# Side-chain swaps in a minibinder against replication initiator protein A

The target is replication initiator protein A from *Faecalimonas umbilicata*.

Target sequence: MKGHGKEHSYKEEGIELPQELIFAEVFKILSGDAKLLYCCMRAVQQQKKCLDEDGMEYIEYPVQRIMKEFRCSERTAIRILEELDSKNGIGLIEKKRQGRGLPNRIYLKELKEVQKQLESRQ

Starting binder: QKRDWSIFIYLGKKPDKEEVIRQLKRNALPSLNEESLEEFIEFINSIERKVIKEILKVFAKVAKELLEEQ

Computed backbone of the complex, before any changes:
Amino acid sequence: MKGHGKEHSYKEEGIELPQELIFAEVFKILSGDAKLLYCCMRAVQQQKKCLDEDGMEYIEYPVQRIMKEFRCSERTAIRILEELDSKNGIGLIEKKRQGRGLPNRIYLKELKEVQKQLESRQ
Amino acid sequence: QKRDWSIFIYLGKKPDKEEVIRQLKRNALPSLNEESLEEFIEFINSIERKVIKEILKVFAKVAKELLEEQ
């Protein structure tokens, strides 16, 4: 029976820690918790494909989920998010407000693209 | 030399030593040296969540043992 594919072998949705996030100099300013959150978000994106009106992938990752998974306060969860976002941090995620009581959409950026952008500013 | 320390963890589960050895030999061993191990340990030390930190410490301990076997 099928089911031997790597993309679908992780029922618990294992979390990949890419080497660039750990070793690239431009990412050394991120806390370990911020790096882990980004990796958790990538894992969610691989499980559930949500597309916006322009066909761009996004996820929903509410602050309460972060609080539960990291066993931290809301303020701590927001601090970790701020390390990643484009307004306050390194720009590995972009949050877009939907309004109408809908949850925010989170758009993940590729590590290599952000790495290239950060290295080019030097 | 290209580093390849991509590893997989599962939140809420501590991996057994044999799984850790398999992952490190498959993914990290070509890039494993004193410098990459030190950088991995620095990453672990920056993690505030104890459970996740403890999972990754298992990887660091096994990586150190593999390096010493060289």
């Amino acid at each position: 029976m099928k089911g031997h594919g790597k993309e679908h072998s992780y029922k618990e949705e294992g979390i990949e820690l890419p080497q660039e996030l750990i070793f690239a100099e431009v990412f050394k300013i991120l806390s370990g918790d911020a790096k882990l959150l980004y990796c958790c978000m990538r894992a969610v994106q691989q499980q559930k494909k949500c597309l916006d009106e322009d066909g761009m992938e996004y996820i929903e990752y509410p602050v309460q989920r972060i609080m539960k998974e990291f066993r931290c306060s809301e303020r701590t969860a927001i601090r970790i998010l701020e390390e990643l976002d484009s307004k306050n941090g390194i720009g590995l995620i972009e949050k877009k407000r939907q309004g109408r009581g809908l949850p925010n959409r989170i758009y993940l950026k590729e590590l290599k693209e952000v790495q290239k952008q950060l290295e080019s500013r030097q | 030399q290209k580093r390849d320390w991509s590893i997989f963890i599962y939140l809420g589960k501590k991996p057994d030593k044999e799984e850790v050895i398999r992952q490190l030999k498959r993914n990290a061993l070509p890039s494993l040296n004193e410098e990459s191990l030190e950088e991995f340990i620095e990453f672990i030390n920056s993690i505030e969540r104890k459970v996740i930190k403890e999972i990754l410490k298992v990887f660091a301990k096994v990586a150190k043992e593999l390096l010493e076997e060289q």

All structures and effects described here come from computational prediction and may not reflect real binding.

## The second helix and the paired strand

Round 1 applies R26L+F43I to the starting binder, the initial running best. Arg26 has no steady target contact, while Phe43 rests against target Leu17, Ile22, Gly32 and Lys35. The variant is predicted to perform far worse than the running best and is dropped. It has no reliable bound position. Loss of the well-surrounded ring is the likelier cause, although neither swap is tested alone.

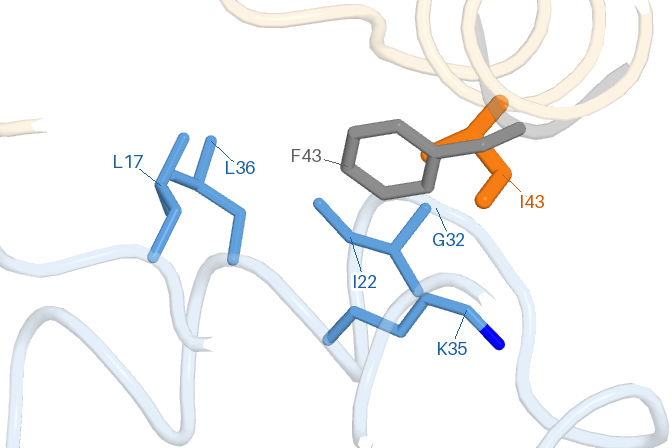
F43I beside target Leu17, Ile22, Gly32, Lys35 and Leu36, with the old side chain gray, the new one orange and target residues blue. Each close-up shows one of several predicted models, with close polar atoms joined by dashes; the discussion ignores those that don't recur across predictions.

Round 2, S36W+F40L, changes the binder's Ser36, which touches target Phe23, and Phe40, which touches target Ile22. In the model, the pair leaves binding about the same and is not kept. Trp36 still meets Phe23, but Leu40 only grazes that residue, and binder Ile7 stops packing against target Leu17. Opposing effects may cancel.

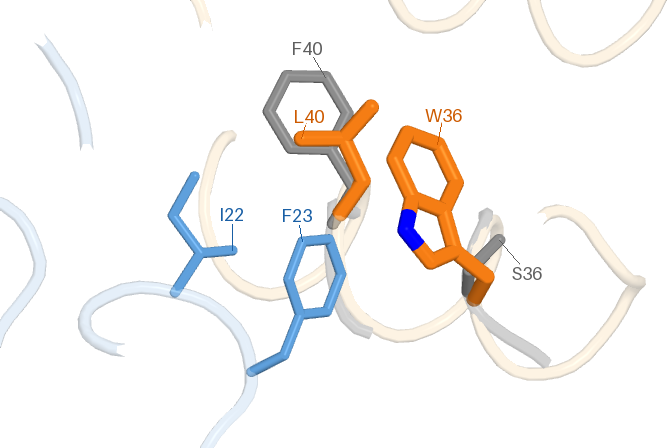
S36W+F40L with target Ile22 and Phe23.

Round 3, I9S, alters a binder strand residue whose backbone hydrogen-bonds to that of target Ile15. The predicted result is a large impairment, and Ile9 stays. The model cannot place the variant with confidence. Serine has the same backbone groups, so the likely loss is the branched, hydrophobic side chain that favors a strand.

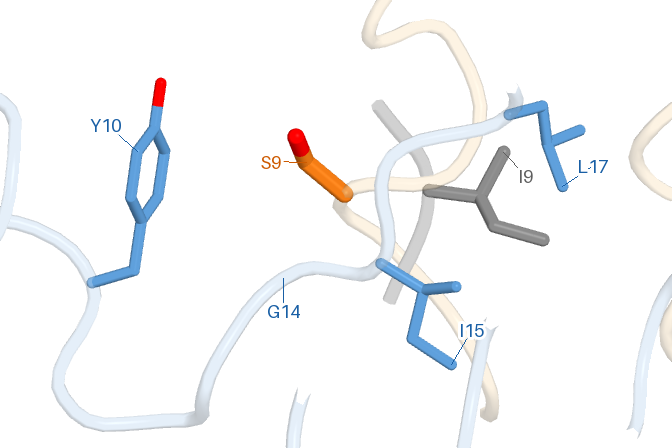
I9S laid onto the earlier design's pose, with target Tyr10, Gly14, Ile15 and Leu17.

Round 4, F40Y, adds a hydroxyl to the binder ring that lies against target Ile22. The prediction reads as a loss for binding, so Phe40 stays. Tyr40 keeps the contact; its polar tip may be poorly accommodated in these nonpolar surroundings.

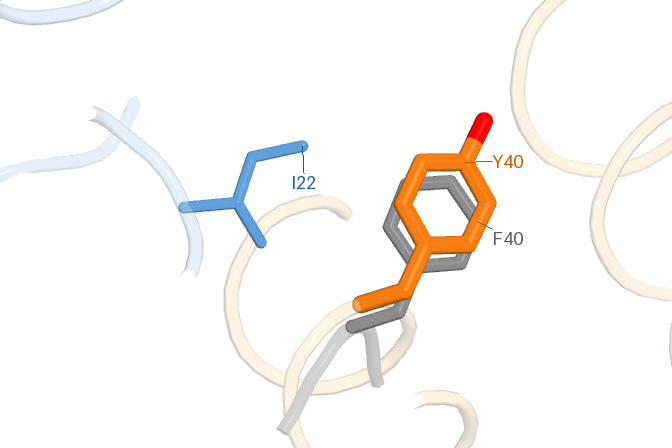
F40Y with target Ile22.

Round 5, E39Q, neutralizes a binder glutamate that leans on target Phe23 and forms a salt bridge with target Lys28. The variant is predicted to perform on par with the running best and is set aside. Gln39 retains the packing without the salt bridge, suggesting that the charge pair adds little.

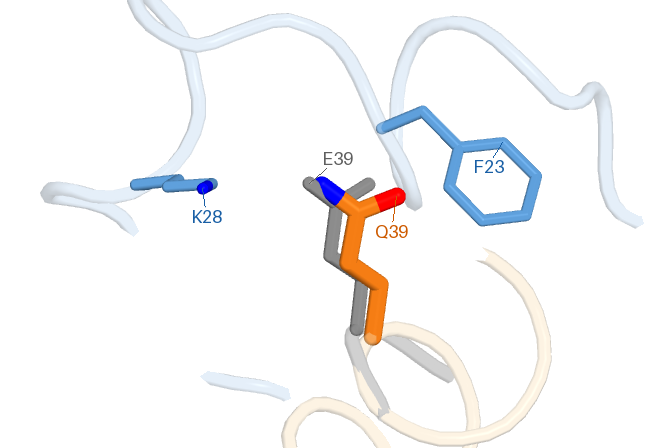
E39Q with target Phe23 and Lys28.

Round 6, F8I, replaces the binder ring lying over target Glu16. Modelled binding appears no better or worse, and Phe8 stays. Ile8 touches target Gly14 and Glu16, while binder Trp5 gains a hydrogen bond to target Gln19. An aromatic ring seems unnecessary here.

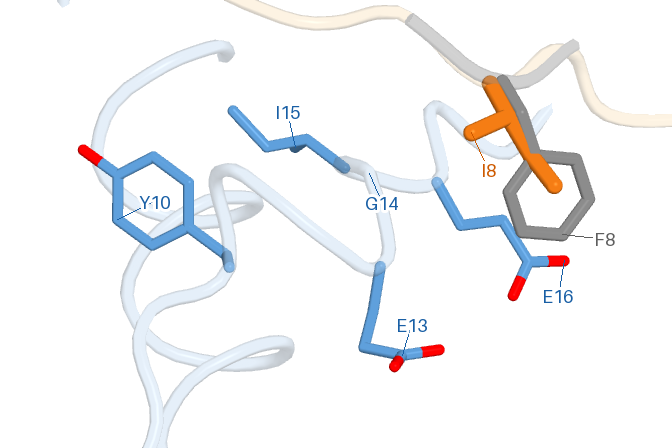
F8I with target Tyr10 and Glu13 through Glu16.

Round 7, S36D, puts a charge at the binder serine beside target Phe23. The model indicates an improvement, and the variant becomes the running best. Asp36 still touches Phe23, and binder Ser46 loses its hydrogen bond to the backbone of target Gly32. These contacts do not explain the gain.

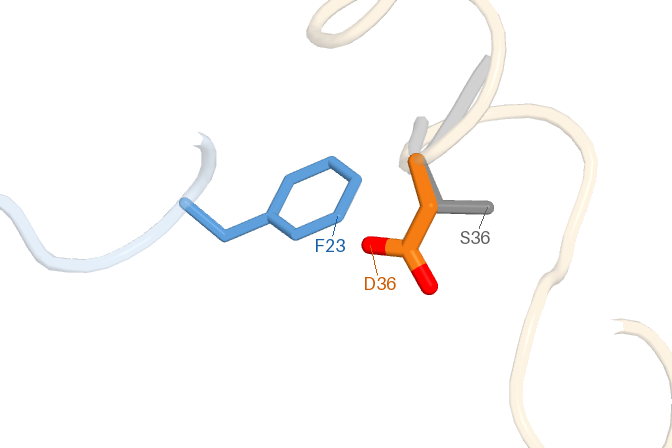
S36D with target Phe23.

## The amino-terminal segment

Round 8, I7K, changes a binder residue that both packs against target Leu17 and shares a backbone hydrogen bond with it. The computed outcome is a large loss for binding, and the swap is discarded. No dependable pose emerges. A charged lysine probably cannot replace the hydrophobic packing that supports the strand pairing.

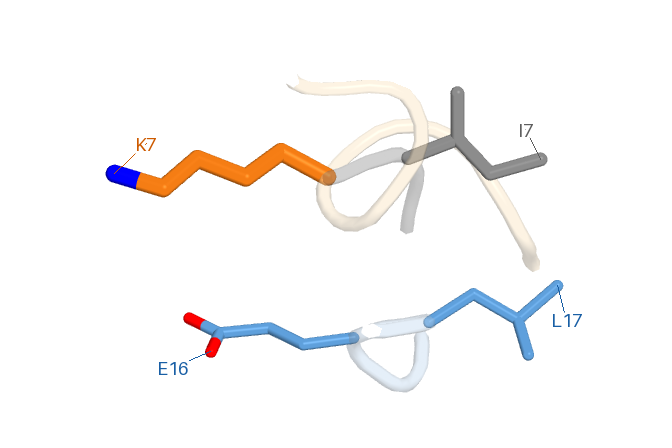
I7K with target Glu16 and Leu17.

Round 9, D4E, lengthens a binder aspartate that forms a salt bridge with target Lys112 near the like-charged target Glu20. The variant is expected to match the running best and is not retained. Glu4 keeps both relationships, and binder Ser46 regains its bond to target Gly32. Either acid seems to serve.

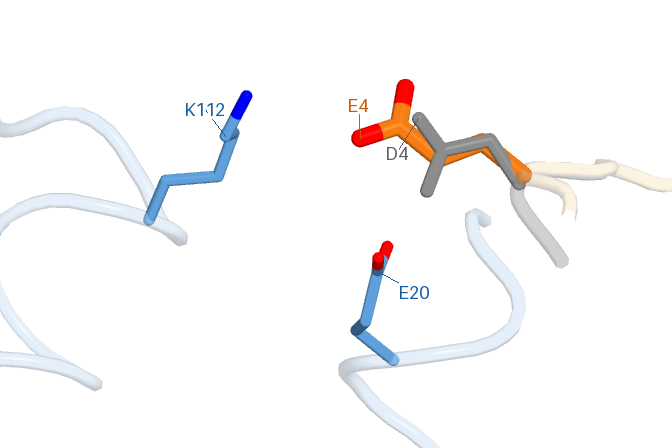
D4E with target Glu20 and Lys112.

Round 10, K2L, replaces a binder loop lysine with no persistent target contact. In the model, binding appears unchanged, so Lys2 stays. Leu2 also fails to engage the target, which may explain the indifference, although binder Glu48 now touches target Asp33.

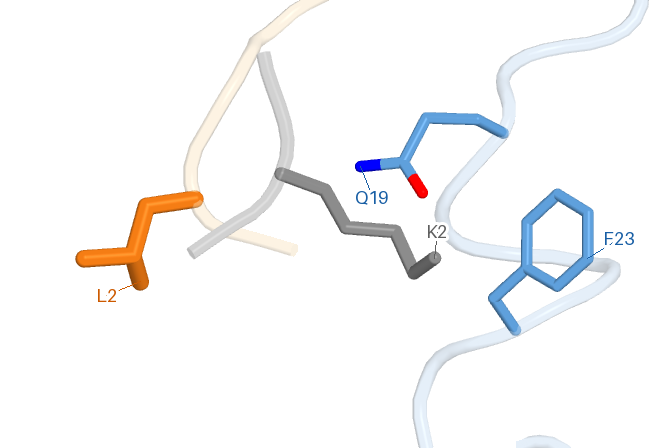
K2L with target Gln19 and Phe23.

## The loops and the third helix

Round 11, L11P+I47V, changes two binder loops: Leu11 contacts target Ile15, and Ile47 contacts target Gly32 and Leu36. An improvement is predicted, and both swaps enter the running best. The new residues keep those partners, binder Ser46 recovers its bond to Gly32, and binder Glu48 is no longer close to the like charge of target Asp33. Proline may stiffen the loop after the strand, but this round cannot apportion credit.

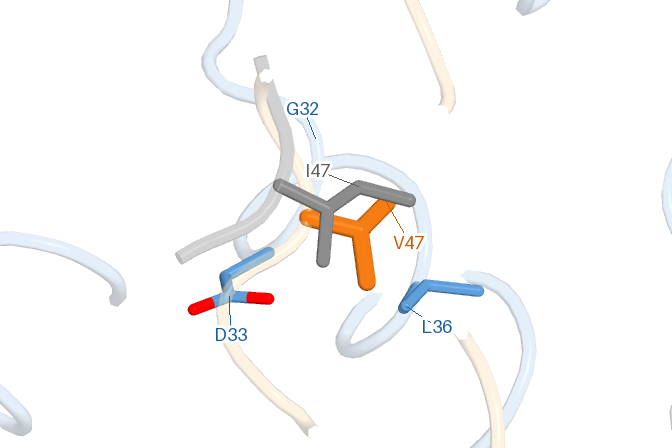
I47V with target Gly32, Asp33 and Leu36.

Round 12, I52F, enlarges a residue in the binder's third helix that touches target Leu36. The prediction amounts to a gain for binding, and Phe52 is carried forward. Its ring reaches target Cys40 and Phe70 as well as Leu36, apparently filling a hydrophobic patch more completely. Nearby, binder Arg49 gives up contacts with target Glu69 and forms a salt bridge with target Asp33.

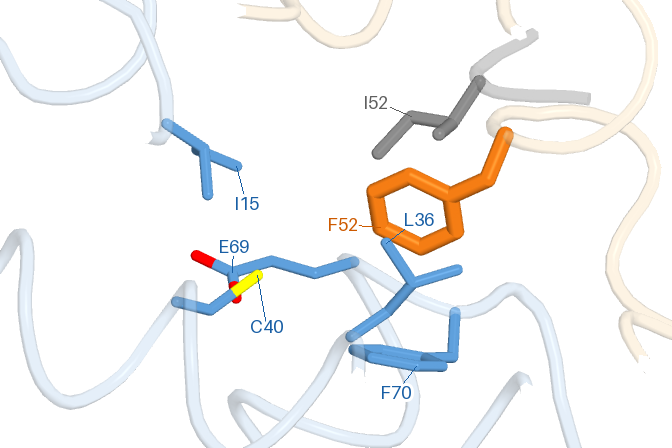
I52F with target Ile15, Leu36, Cys40, Glu69 and Phe70.

Round 13, F8W+P11E, replaces the binder's Phe8, on target Glu16, and Pro11, on target Ile15. The variant is predicted to fall behind the running best and is dropped. Trp8 spreads over target Gly14, Ile15 and Glu16, but Glu11 leaves Ile15 and sits near target Glu69, while binder Phe52 loses target Cys40. Charge repulsion is a plausible cause, though the tryptophan could contribute.

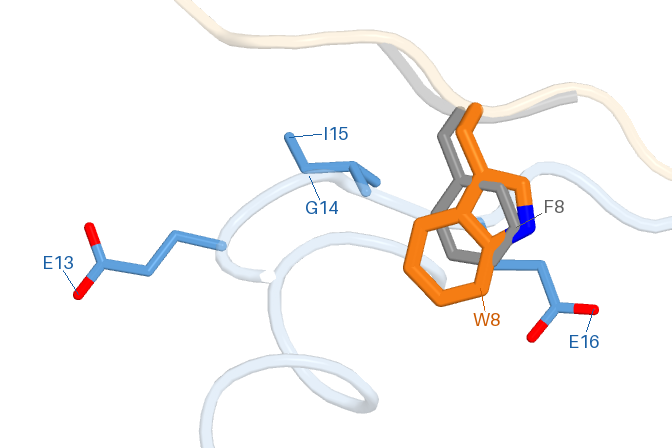
F8W with target Glu13, Gly14, Ile15 and Glu16.

Round 14, V47I, restores the binder's original isoleucine where valine touches target Gly32 and Leu36. Modelled binding appears neither stronger nor weaker, and Val47 stays. Ile47 has the same partners, and binder Leu56 picks up target Leu17. The tie hints that proline drove the gain in round 11, although the background now includes Phe52.

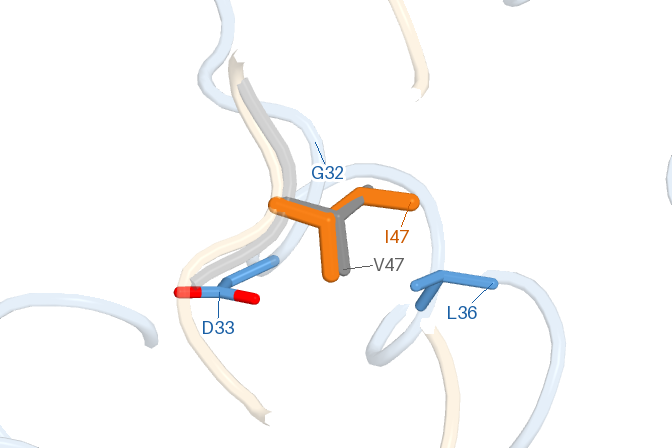
V47I with target Gly32, Asp33 and Leu36.

## The strand and flanking positions

Round 15, I9N, revisits the binder residue whose backbone pairs with target Ile15. Impairment is the predicted result, and Ile9 again stays. Asn9 loses the pairing and only brushes target Glu13 and Gly14. Binder Trp5 also loses its backbone bond to target Gln19, and binder Phe8 leaves target Glu16. As with serine, a polar side chain seems to unsettle the strand.

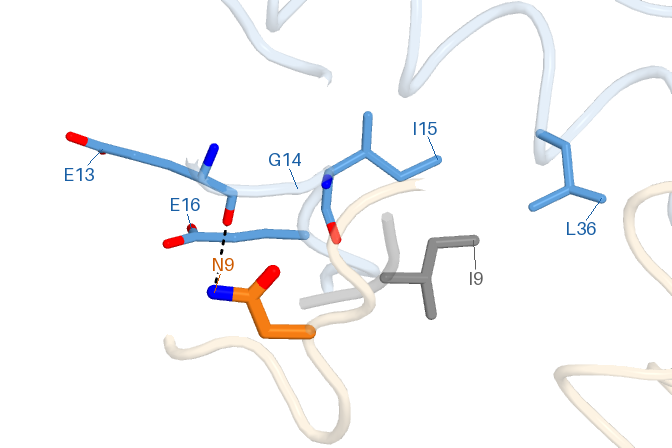
I9N with target Glu13 through Glu16 and Leu36.

Round 16, E34M, replaces a glutamate in the binder's second helix that has no steady target contact. The model counts it as a gain for binding, and it joins the running best. Met34 makes no lasting contact either, while binder Arg3 and Phe43 lose packing against target Gln19 and Leu36, respectively. The contacts offer no explanation; the effect may lie within the binder's fold.

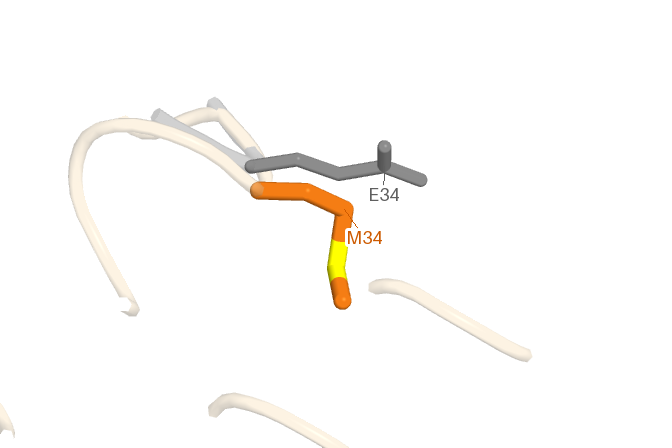
E34M, with no target residue close enough to be drawn.

Round 17, V47R, introduces a long, charged side chain where the binder's valine meets target Gly32 and Leu36. The variant is predicted to perform far worse than the running best and is discarded. Arg47 holds no target contact, and binder Glu48 loses its backbone hydrogen bond to target Asp33. This site apparently needs a compact hydrophobic residue to seat the loop.

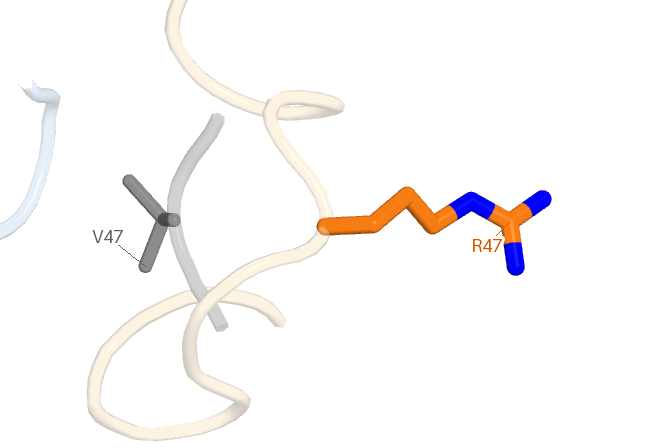
V47R, with the old binder laid onto the new pose and no target residue close enough to be drawn.

Round 18, D4T, removes the binder charge that pairs with target Lys112 near target Glu20. In the model, binding appears weaker, so Asp4 stays. Thr4 merely skims target Gln19, and new packing of binder Phe43 on target Leu36 and binder Val51 on target Phe70 does not compensate. Since glutamate is tolerated, the salt bridge probably outweighs the nearby repulsion.

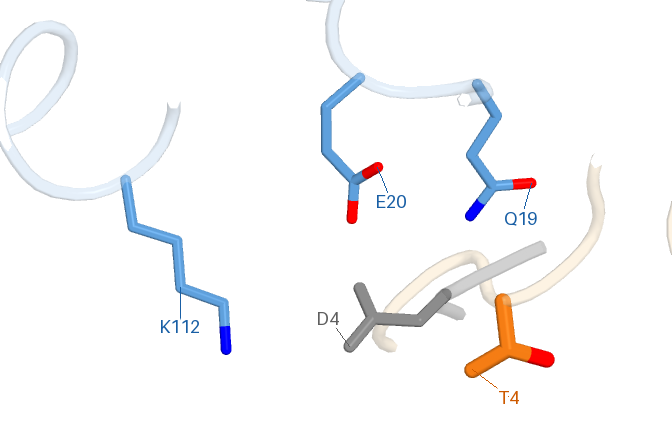
D4T with target Gln19, Glu20 and Lys112.

Round 19, D36Y, places a ring where the binder's aspartate touches target Phe23. The computed verdict is an impairment, and Asp36 stays. Tyr36 keeps the contact, and others appear, including binder Phe40 on Phe23 and binder Ile9 on target Leu17. Aspartate outperforms both serine and tyrosine in the model, for reasons the contacts leave unclear.

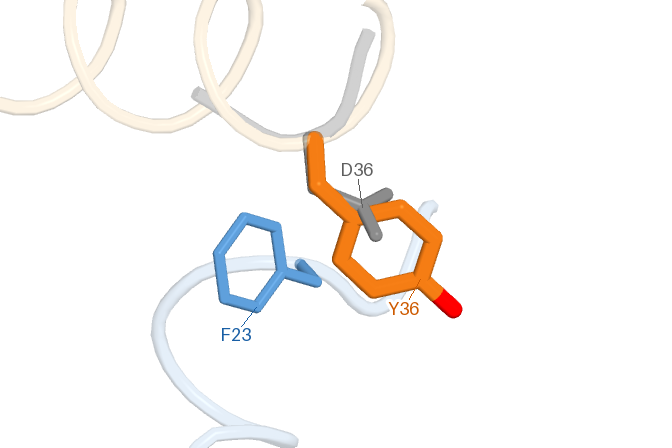
D36Y with target Phe23.

## The assembled interface

The overall best design, from round 16, carries L11P+E34M+S36D+I47V+I52F. It is predicted to bind far better than the starting binder, with a confidently modelled interface.

Final binder: QKRDWSIFIYPGKKPDKEEVIRQLKRNALPSLNMEDLEEFIEFINSVERKVFKEILKVFAKVAKELLEEQ

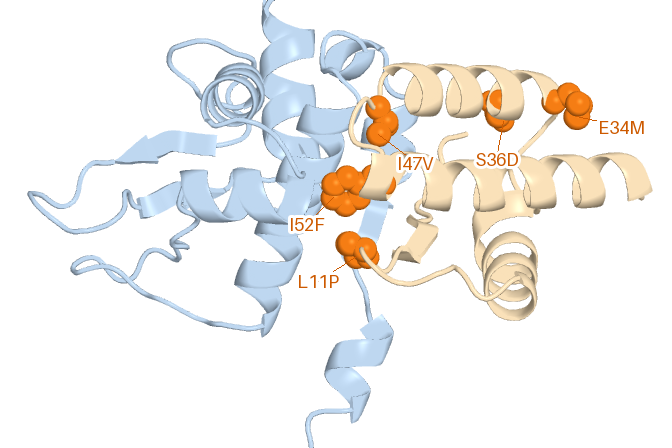
The final complex, with the target pale blue, the binder pale orange and side chains that differ from the start as orange spheres.

The predictions favor a binder strand paired with target Ile15 and Leu17, with isoleucine at binder positions 7 and 9; position 8 accepts phenylalanine or isoleucine. They also favor a hydrophobic face: Phe40 against target Ile22, probably Phe43 beside it, valine or isoleucine at 47 against target Gly32 and Leu36, and Phe52 across target Leu36, Cys40 and Phe70.

Around this core, the model prefers an acid at binder position 4 for target Lys112, Asp36, Met34 and probably Pro11, while the charge at 39 seems dispensable. It disfavors lysine at 7, small polar residues at 9, arginine at 47, tyrosine at 36 or 40, and possibly an acid at 11, near target Glu69.